Scientist: The target is a phage protein from Nitrososphaeria: MVRVIVSTLSPLDDNRWSYHVEVTESDGSGSQTRHKVSMDKEYYEKISNGIIGPEDFVKKSFEFLSKREDKDSILKEFNIKQIREYFPEYETEIKKTIREA

The starting antibody Fv, with heavy (HC) and light (LC) chains each numbered sequentially, is: VH: QVQLQQPGTDLVKPGASVKLSCKASGYTNGYIAIHWVKQRPGQGLEWIGNIFLNEGYANQNEKFKNKATLTVDKSSSTAYMHLSSLTSEDSAVYYCAIITLRTSYWGQGTTLTVSS VL: DIVMTQSQKFMSTSVGDRVSVTCKASQNVDDDVAWYQQKPGQSPKALIYSASNRASGVPDRFTGSGSGTDFTLTISDVQSEDLTEYFCEQLYGIPFTFGGGTKLEIK

Structure prediction before any mutation:
Amino acid sequence: MVRVIVSTLSPLDDNRWSYHVEVTESDGSGSQTRHKVSMDKEYYEKISNGIIGPEDFVKKSFEFLSKREDKDSILKEFNIKQIREYFPEYETEIKKTIREA
Amino acid sequence: QVQLQQPGTDLVKPGASVKLSCKASGYTNGYIAIHWVKQRPGQGLEWIGNIFLNEGYANQNEKFKNKATLTVDKSSSTAYMHLSSLTSEDSAVYYCAIITLRTSYWGQGTTLTVSS
Amino acid sequence: DIVMTQSQKFMSTSVGDRVSVTCKASQNVDDDVAWYQQKPGQSPKALIYSASNRASGVPDRFTGSGSGTDFTLTISDVQSEDLTEYFCEQLYGIPFTFGGGTKLEIK
């Protein structure tokens, strides 16, 4: 349904990274949203187990969000660990997605 | 069809450094990681770290933080492991591998001998 | 670090037998365990992923079981080419760690 493109903006420091994310509708409308997402290294390691890379983890997280809400409802700026506050199943489901990759 | 090419052997002197290569081909997904694994003669396997070809990000075993540095050249699909301050304890076969949660592909290994 | 223990370094068996190789994790690793076969002078070969899923091209006589901390690789109808070494590995947390290996030998 959507195409998700992730770009690393820069590390905020050794333990936190920032990403630019573009979400584009594949329905022919060309509608697109842009998001700025931060991620803690410790959180990445805890959830991903080092099995996928940090950019791929952000990409899969936005694919998770896009299945559950319209891209226009996704926050414009947030830390990726906040997803679990809105979707309690997030961490379990993202681990399943990583296993299936 | 996935292949990992490693040089077969390398002979080096104590105190020197070496850069081991692992050229990947035949993969269709740019999100792969190259894992590095050490095996001393008659011993088990030790995970050194992995590095993602597309991202250049590395996860590394703390045991090897002062011994091994992982890098990639994305344009040539080649991962590198730099080993420094070599001692006889570094004499081993070093494998590169693509390891996923569904399969794995292994290089033939590079036999490194550190000898005076 | 998560320690993976294969308590038997050597196991004796005969062609046609059923043998089980065990691996114990020092903490819960869910089912994030792989099993490898390694023949002398060769690279490891994946047999089992996610504790119980057979890798592509691996014969049906190889089965994996377990979750949490206790894992088993079972070889039914052992063939002469199976008389080699087996390693478990946890993929639950960095650093990934291997068991010490179990070598199957002719009885």

Colleague: All structures and binding outcomes here are computational estimates, and none has been measured.

Scientist: What does HC N54H + LC F96W do?

Colleague: Predicted affinity is higher, so this variant becomes the incumbent. In CDR-L3, LC W96 keeps the phenylalanine's packing against target I51 and hydrogen-bonds to the target N49 backbone, which phenylalanine's side chain cannot do. In CDR-H2, HC H54 grazes target E55, where asparagine had no lasting contact. The new bond may explain the gain, but neither swap is isolated.

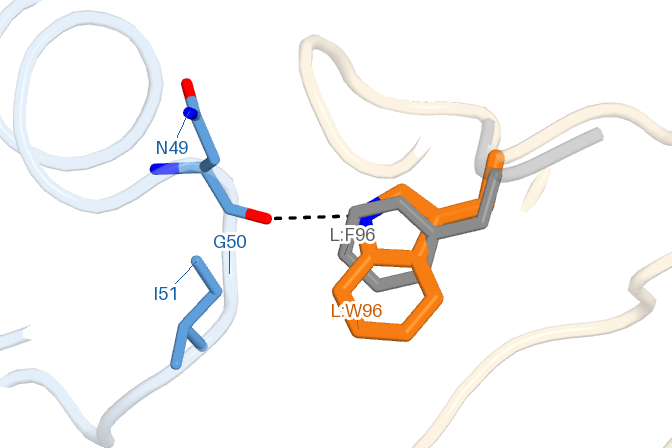
LC F96W beside target N49, G50 and I51, with the old side chain gray, the new one orange and target residues blue. Throughout, dashed lines are the polar contacts of just the one model drawn; the text follows the consensus of the predictions, so the two can differ.

Scientist: Building on that, how about LC D32Y + LC I94L?

Colleague: Predicted affinity is much higher, and both swaps carry forward. In CDR-L1, LC Y32 trades aspartate's salt bridge to target R99 for packing against target N49 and R99. In CDR-L3, LC L94 stays against target E45 and shifts from target N49 to G50. This patch may reward a broad ring more than another charge pair.

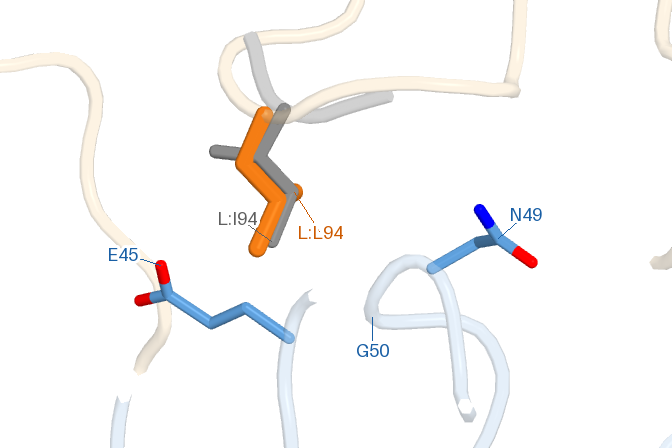
LC I94L beside target E45, N49 and G50.

Scientist: And HC R102T + LC D31R?

Colleague: That gives much lower predicted affinity. In CDR-H3, HC R102 rested against target E100, whereas threonine only brushes target R99. Reversing the charge of LC D31 in CDR-L1 removes its salt bridge to target R99, and LC S50 loses its hydrogen bond to that arginine too.

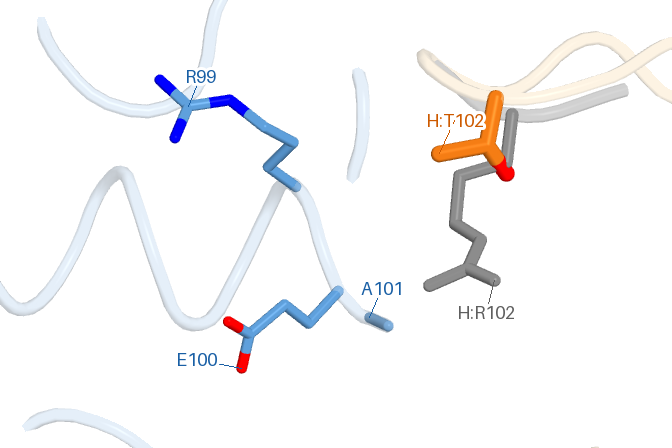
HC R102T near target R99, E100 and A101.

Scientist: What about HC Y57L + HC N59D?

Colleague: Predicted affinity is far lower. In the incumbent's CDR-H2, HC Y57 lies against target W17, Y44 and P54, while HC N59 hydrogen-bonds to target Y44. Leucine may cover that ring-rich patch poorly, but the variant cannot be placed reliably, so its contacts are unknown.

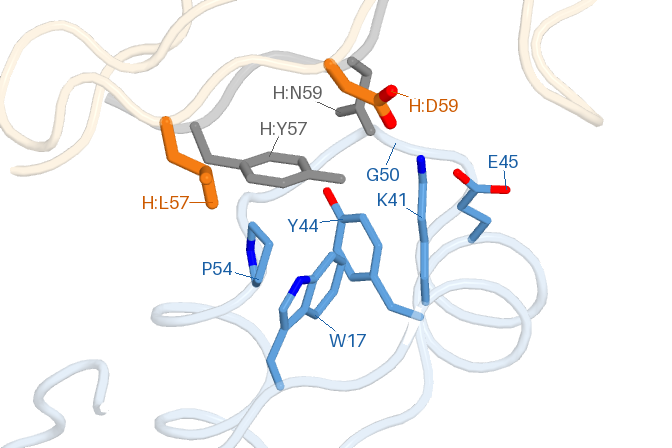
HC Y57L + HC N59D overlaid on the earlier pose, near target W17, Y44 and P54.

Scientist: How does HC R102D + LC Y32D fare?

Colleague: It is lower in predicted affinity. HC D102 loses the arginine's contact with target E100, plausibly because two acids repel. LC D32 recovers its salt bridge to target R99 but gives up the tyrosine's packing on target N49 and R99.

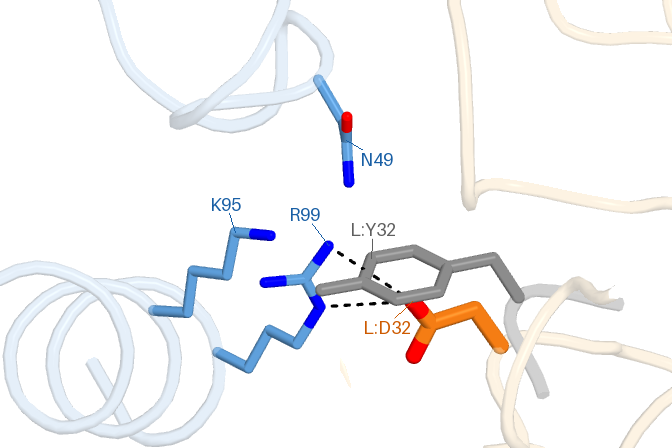
LC Y32D beside target N49, K95 and R99.

Scientist: What happens with HC T103R + LC A55H?

Colleague: Predicted affinity is higher, making this the incumbent. In CDR-H3, HC R103 reaches target A101, where threonine had no stable contact. HC T100 now packs against target I51 and A101 and hydrogen-bonds to the latter's backbone, although LC Y32 and LC S50 lose their packing and hydrogen bond, respectively, with target R99. LC position 55, in CDR-L2, has no persistent contact before or after, so a better-seated CDR-H3 is the likelier explanation.

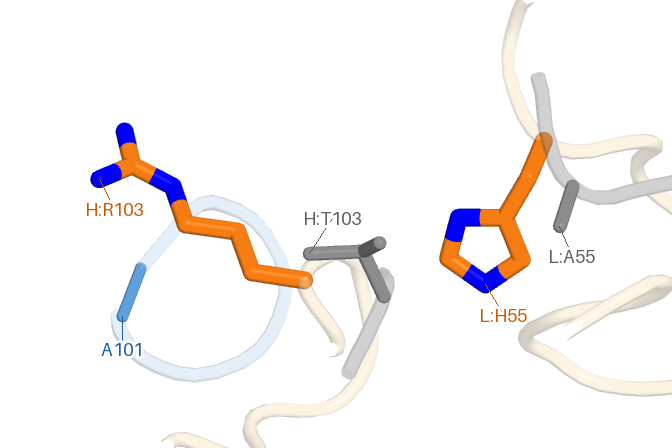
HC T103R + LC A55H, shown with target A101.

Scientist: And LC Y92R + LC L94V?

Colleague: Predicted affinity comes out much lower. In CDR-L3, LC Y92 bonded to target N49 through its backbone. Arginine bonds to target N49 and the K46 backbone, but brings positive charge near target K95. The shorter LC V94 only skims target N49 and G50, and LC Y32 slips from target N49 toward R99. Repulsion and looser packing may outweigh the hydrogen bonding.

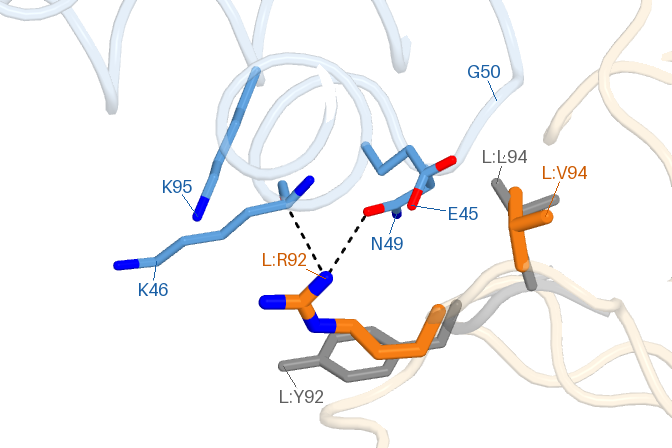
LC L94V + LC Y92R among target E45, K46, N49, G50 and K95.

Scientist: What does HC N59I + LC Y32E give?

Colleague: Far lower predicted affinity. HC position 59 makes only glancing contact with target Y44, E45 and G50 either way. LC E32 forms a salt bridge with target R99, replacing the tyrosine's packing, which in this incumbent involves target N49 and I51. Again, an acid seems a poor substitute for the ring.

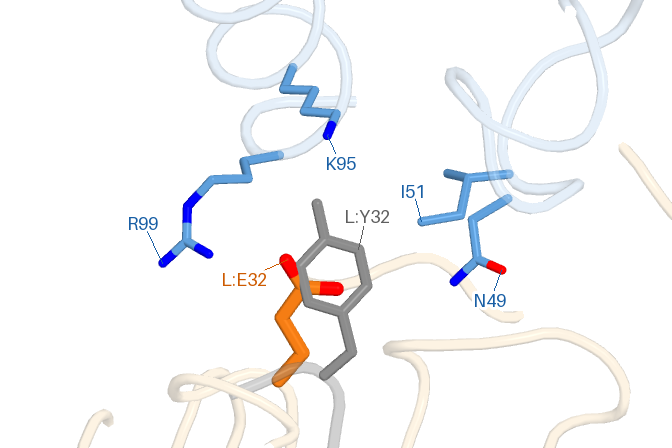
LC Y32E beside target N49, I51, K95 and R99.

Scientist: How about HC L101M + LC Y32D?

Colleague: Predicted affinity is lower. In CDR-H3, methionine meets target I51 and R99 just as leucine did. LC D32 exchanges ring packing for the salt bridge to target R99, while HC T100 loses its packing and HC R102 comes off target R99. Either swap could be unsettling the loop.

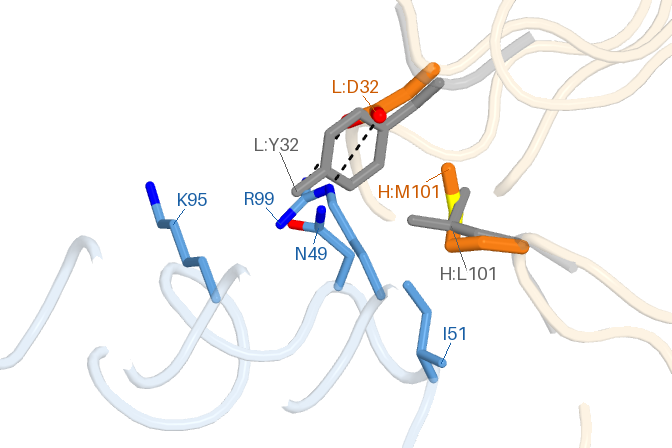
LC Y32D + HC L101M near target N49, I51, K95 and R99.

Scientist: And HC N59E + HC R102L?

Colleague: Predicted affinity is much lower, and the antibody docks differently. HC E59 now pairs with target R68, close to the like-charged target E89 and E93. HC L102 merely brushes target E85, whereas arginine packed against target R99 and E100 and formed a salt bridge with the latter. Losing that anchor may contribute to the move.

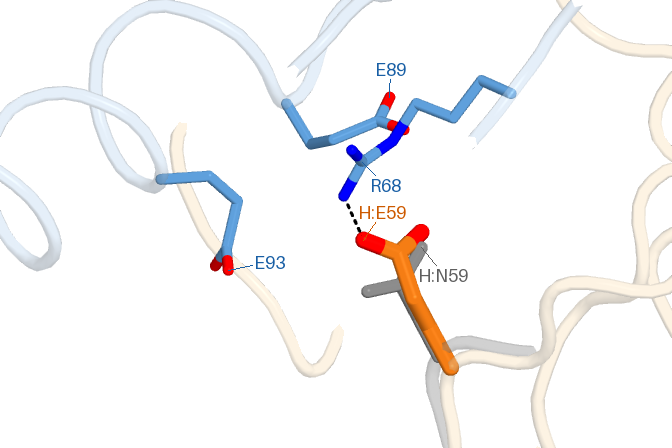
HC N59E near target R68, E89 and E93, with the old binder overlaid on the new pose.

Scientist: What comes of HC E55F + LC Y92M?

Colleague: A far lower predicted affinity, with no dependable binding geometry. In the incumbent, HC E55 of CDR-H2 lies along target G53, P54 and E55 and hydrogen-bonds to the backbone of target E55 and D56. Phenylalanine's side chain cannot make those bonds. Methionine could in principle keep the backbone bond of LC Y92, so the HC swap is more suspect.

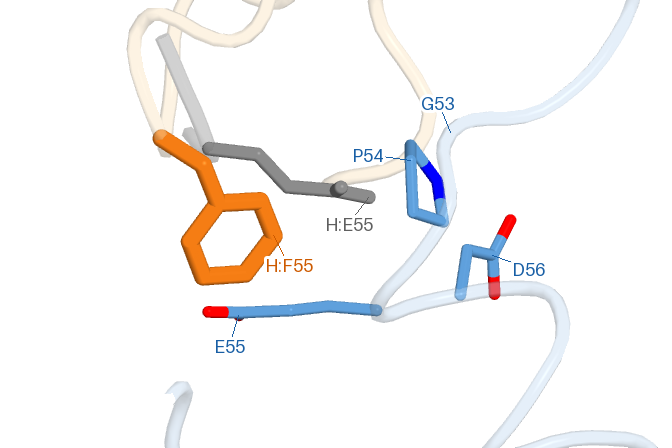
HC E55F overlaid on the earlier pose, beside target G53, P54, E55 and D56.

Scientist: How does HC Y31S + HC T100N compare?

Colleague: Predicted affinity is about unchanged, and the incumbent stays. In CDR-H1, HC Y31 lay against target D56 and K59, while serine just grazes target D56. HC N100 loses threonine's packing on target I51 and A101 but keeps the bond to the target A101 backbone. The lost packing appears dispensable here.

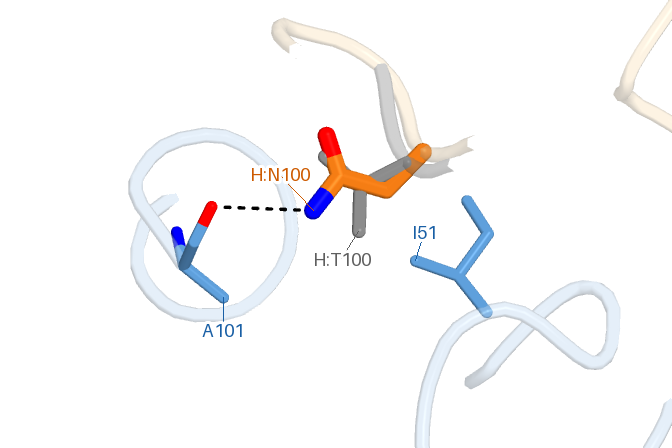
HC T100N beside target I51 and A101.

Scientist: And HC Y31N + LC L94R?

Colleague: That variant has lower predicted affinity. HC N31 only skims target G53 and D56. LC R94 gains a salt bridge to target E45 but sacrifices leucine's fit over target E45, N49 and G50. CDR-H2 loosens too: HC N50 and HC E55 lose bonds to the backbone of target G50 and D56, respectively, and HC F52 leaves target I51. Since shrinking HC Y31 seemed tolerable, the arginine is the likelier cause.

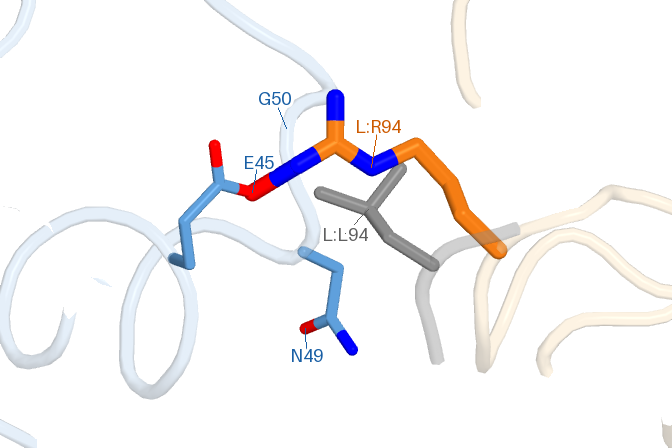
LC L94R beside target E45, N49 and G50.

Scientist: What about HC R102I + LC D31E?

Colleague: Predicted affinity is lower. LC E31 preserves the salt bridge to target R99. HC I102 packs against target E100 and A101 but cannot pair with the glutamate's charge. That loss may matter more than the bond HC R103 gains to the target A101 backbone.

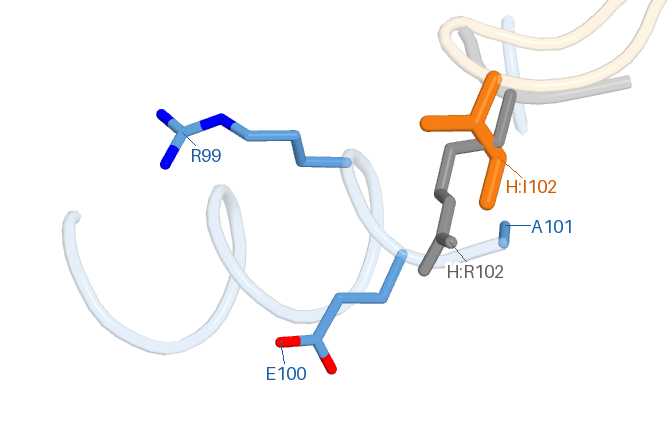
HC R102I beside target R99, E100 and A101.

Scientist: How does HC F52L + LC W96H do?

Colleague: Its predicted affinity is much lower, and its placement is too uncertain to read contacts from. In the incumbent, HC F52 covers target I51, I52 and G53, and LC W96 also meets target I51. Shrinking both probably leaves that hydrophobic loop poorly covered.

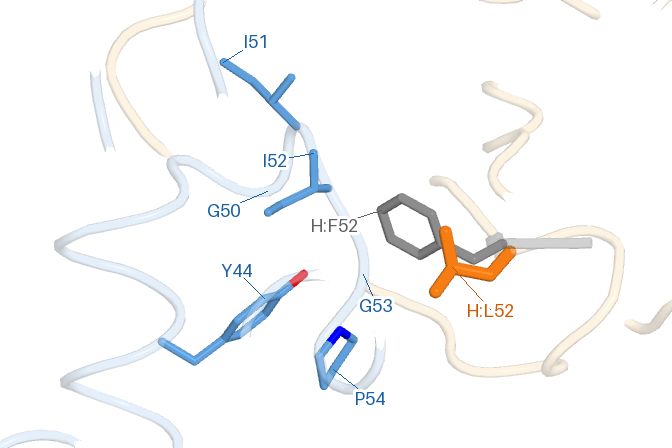
HC F52L overlaid on the earlier pose, near target I51, I52 and G53.

Scientist: And HC Y31F + HC E55S?

Colleague: Predicted affinity ends up far lower. HC F31 still rests on target D56, though no longer on target K59. HC S55 loses the glutamate's packing and its bonds to the target backbone. Serine is probably too short, which seems the more serious change.

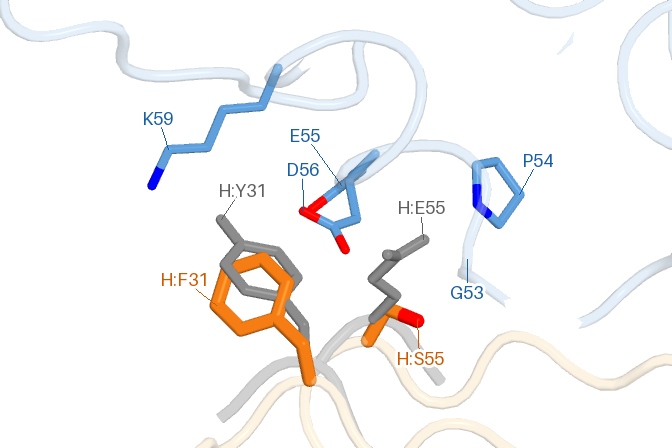
HC E55S + HC Y31F near target G53, P54, E55, D56 and K59.

Scientist: What does HC R103H + LC L94W do?

Colleague: It makes predicted affinity much lower. HC H103 bonds to the target A101 backbone in place of arginine's packing. LC W94 keeps only target G50 of leucine's partners. Despite new hydrogen bonds elsewhere, HC N50 loses its bond to target G50, HC F52 leaves target I51, and HC E55 leaves target P54. The bulky indole may displace the target loop.

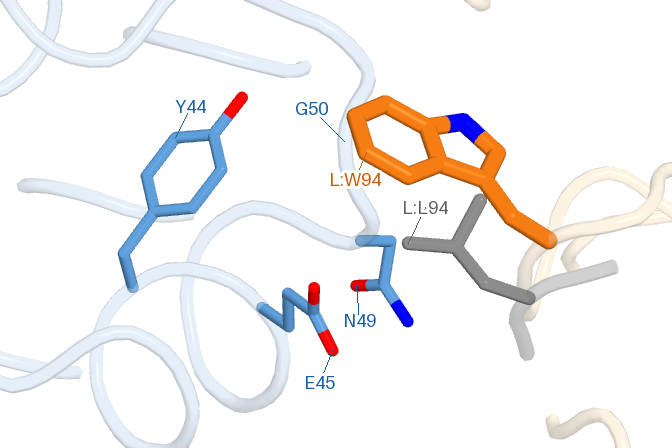
LC L94W among target Y44, E45, N49 and G50.

Scientist: How about HC R103F + LC S50R?

Colleague: Predicted affinity is lower. In CDR-L2, serine lightly touched target R99, whereas LC R50 presses against it, bringing like charges together. HC F103 hardly reaches target A101, and HC T100 loses its hold on target I51 and A101. New contacts from HC R102 and LC Y32 apparently do not compensate.

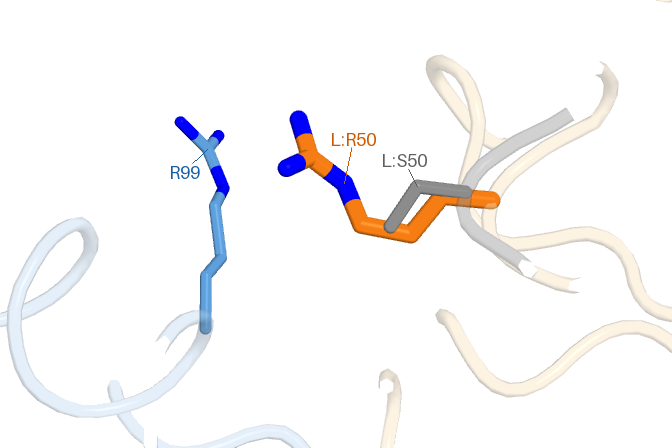
LC S50R beside target R99.

Scientist: Which design is best overall?

Colleague: The incumbent carrying HC N54H + HC T103R + LC D32Y + LC A55H + LC I94L + LC F96W, with much higher predicted affinity than the start and a confidently modelled interface: VH: QVQLQQPGTDLVKPGASVKLSCKASGYTNGYIAIHWVKQRPGQGLEWIGNIFLHEGYANQNEKFKNKATLTVDKSSSTAYMHLSSLTSEDSAVYYCAIITLRRSYWGQGTTLTVSS VL: DIVMTQSQKFMSTSVGDRVSVTCKASQNVDDYVAWYQQKPGQSPKALIYSASNRHSGVPDRFTGSGSGTDFTLTISDVQSEDLTEYFCEQLYGLPWTFGGGTKLEIK

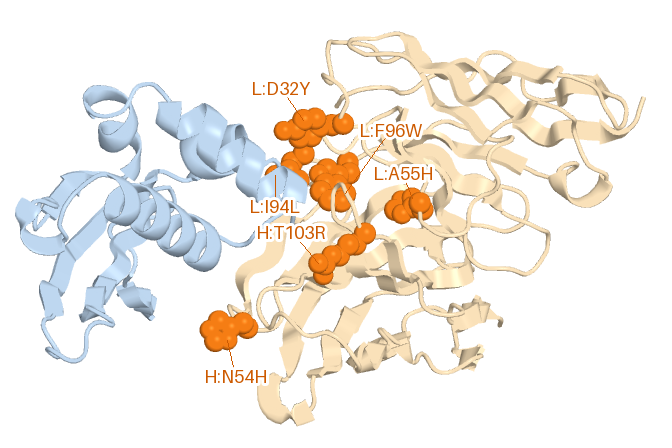
The final complex, with the target pale blue, the binder pale orange and side chains that differ from the start as orange spheres.

Scientist: So what does this target want from a binder?

Colleague: Because the swaps come in pairs, individual preferences are inferences. The predictions favor covering the target loop from N49 to G53 with aromatics at HC F52, LC Y32 and LC W96, plus a medium-sized aliphatic side chain at LC L94. Beside them, HC Y57 covers target W17, Y44 and P54.

They also favor hydrogen bonds to the target backbone from HC N50, LC W96 and HC E55, even though that glutamate lies near target E55. At the target's C-terminal end, they favor an acid at LC 31 for target R99, arginine at HC 102 for target E100, and HC R103 against target A101. HC 31 and HC 100 look more tolerant.

The predictions argue against trading packing for salt bridges at LC 32 or LC 94, making LC 94 smaller or much bulkier, shortening HC E55, and placing positive charge at LC 31, LC 50 or LC 92, near target R99 and K95.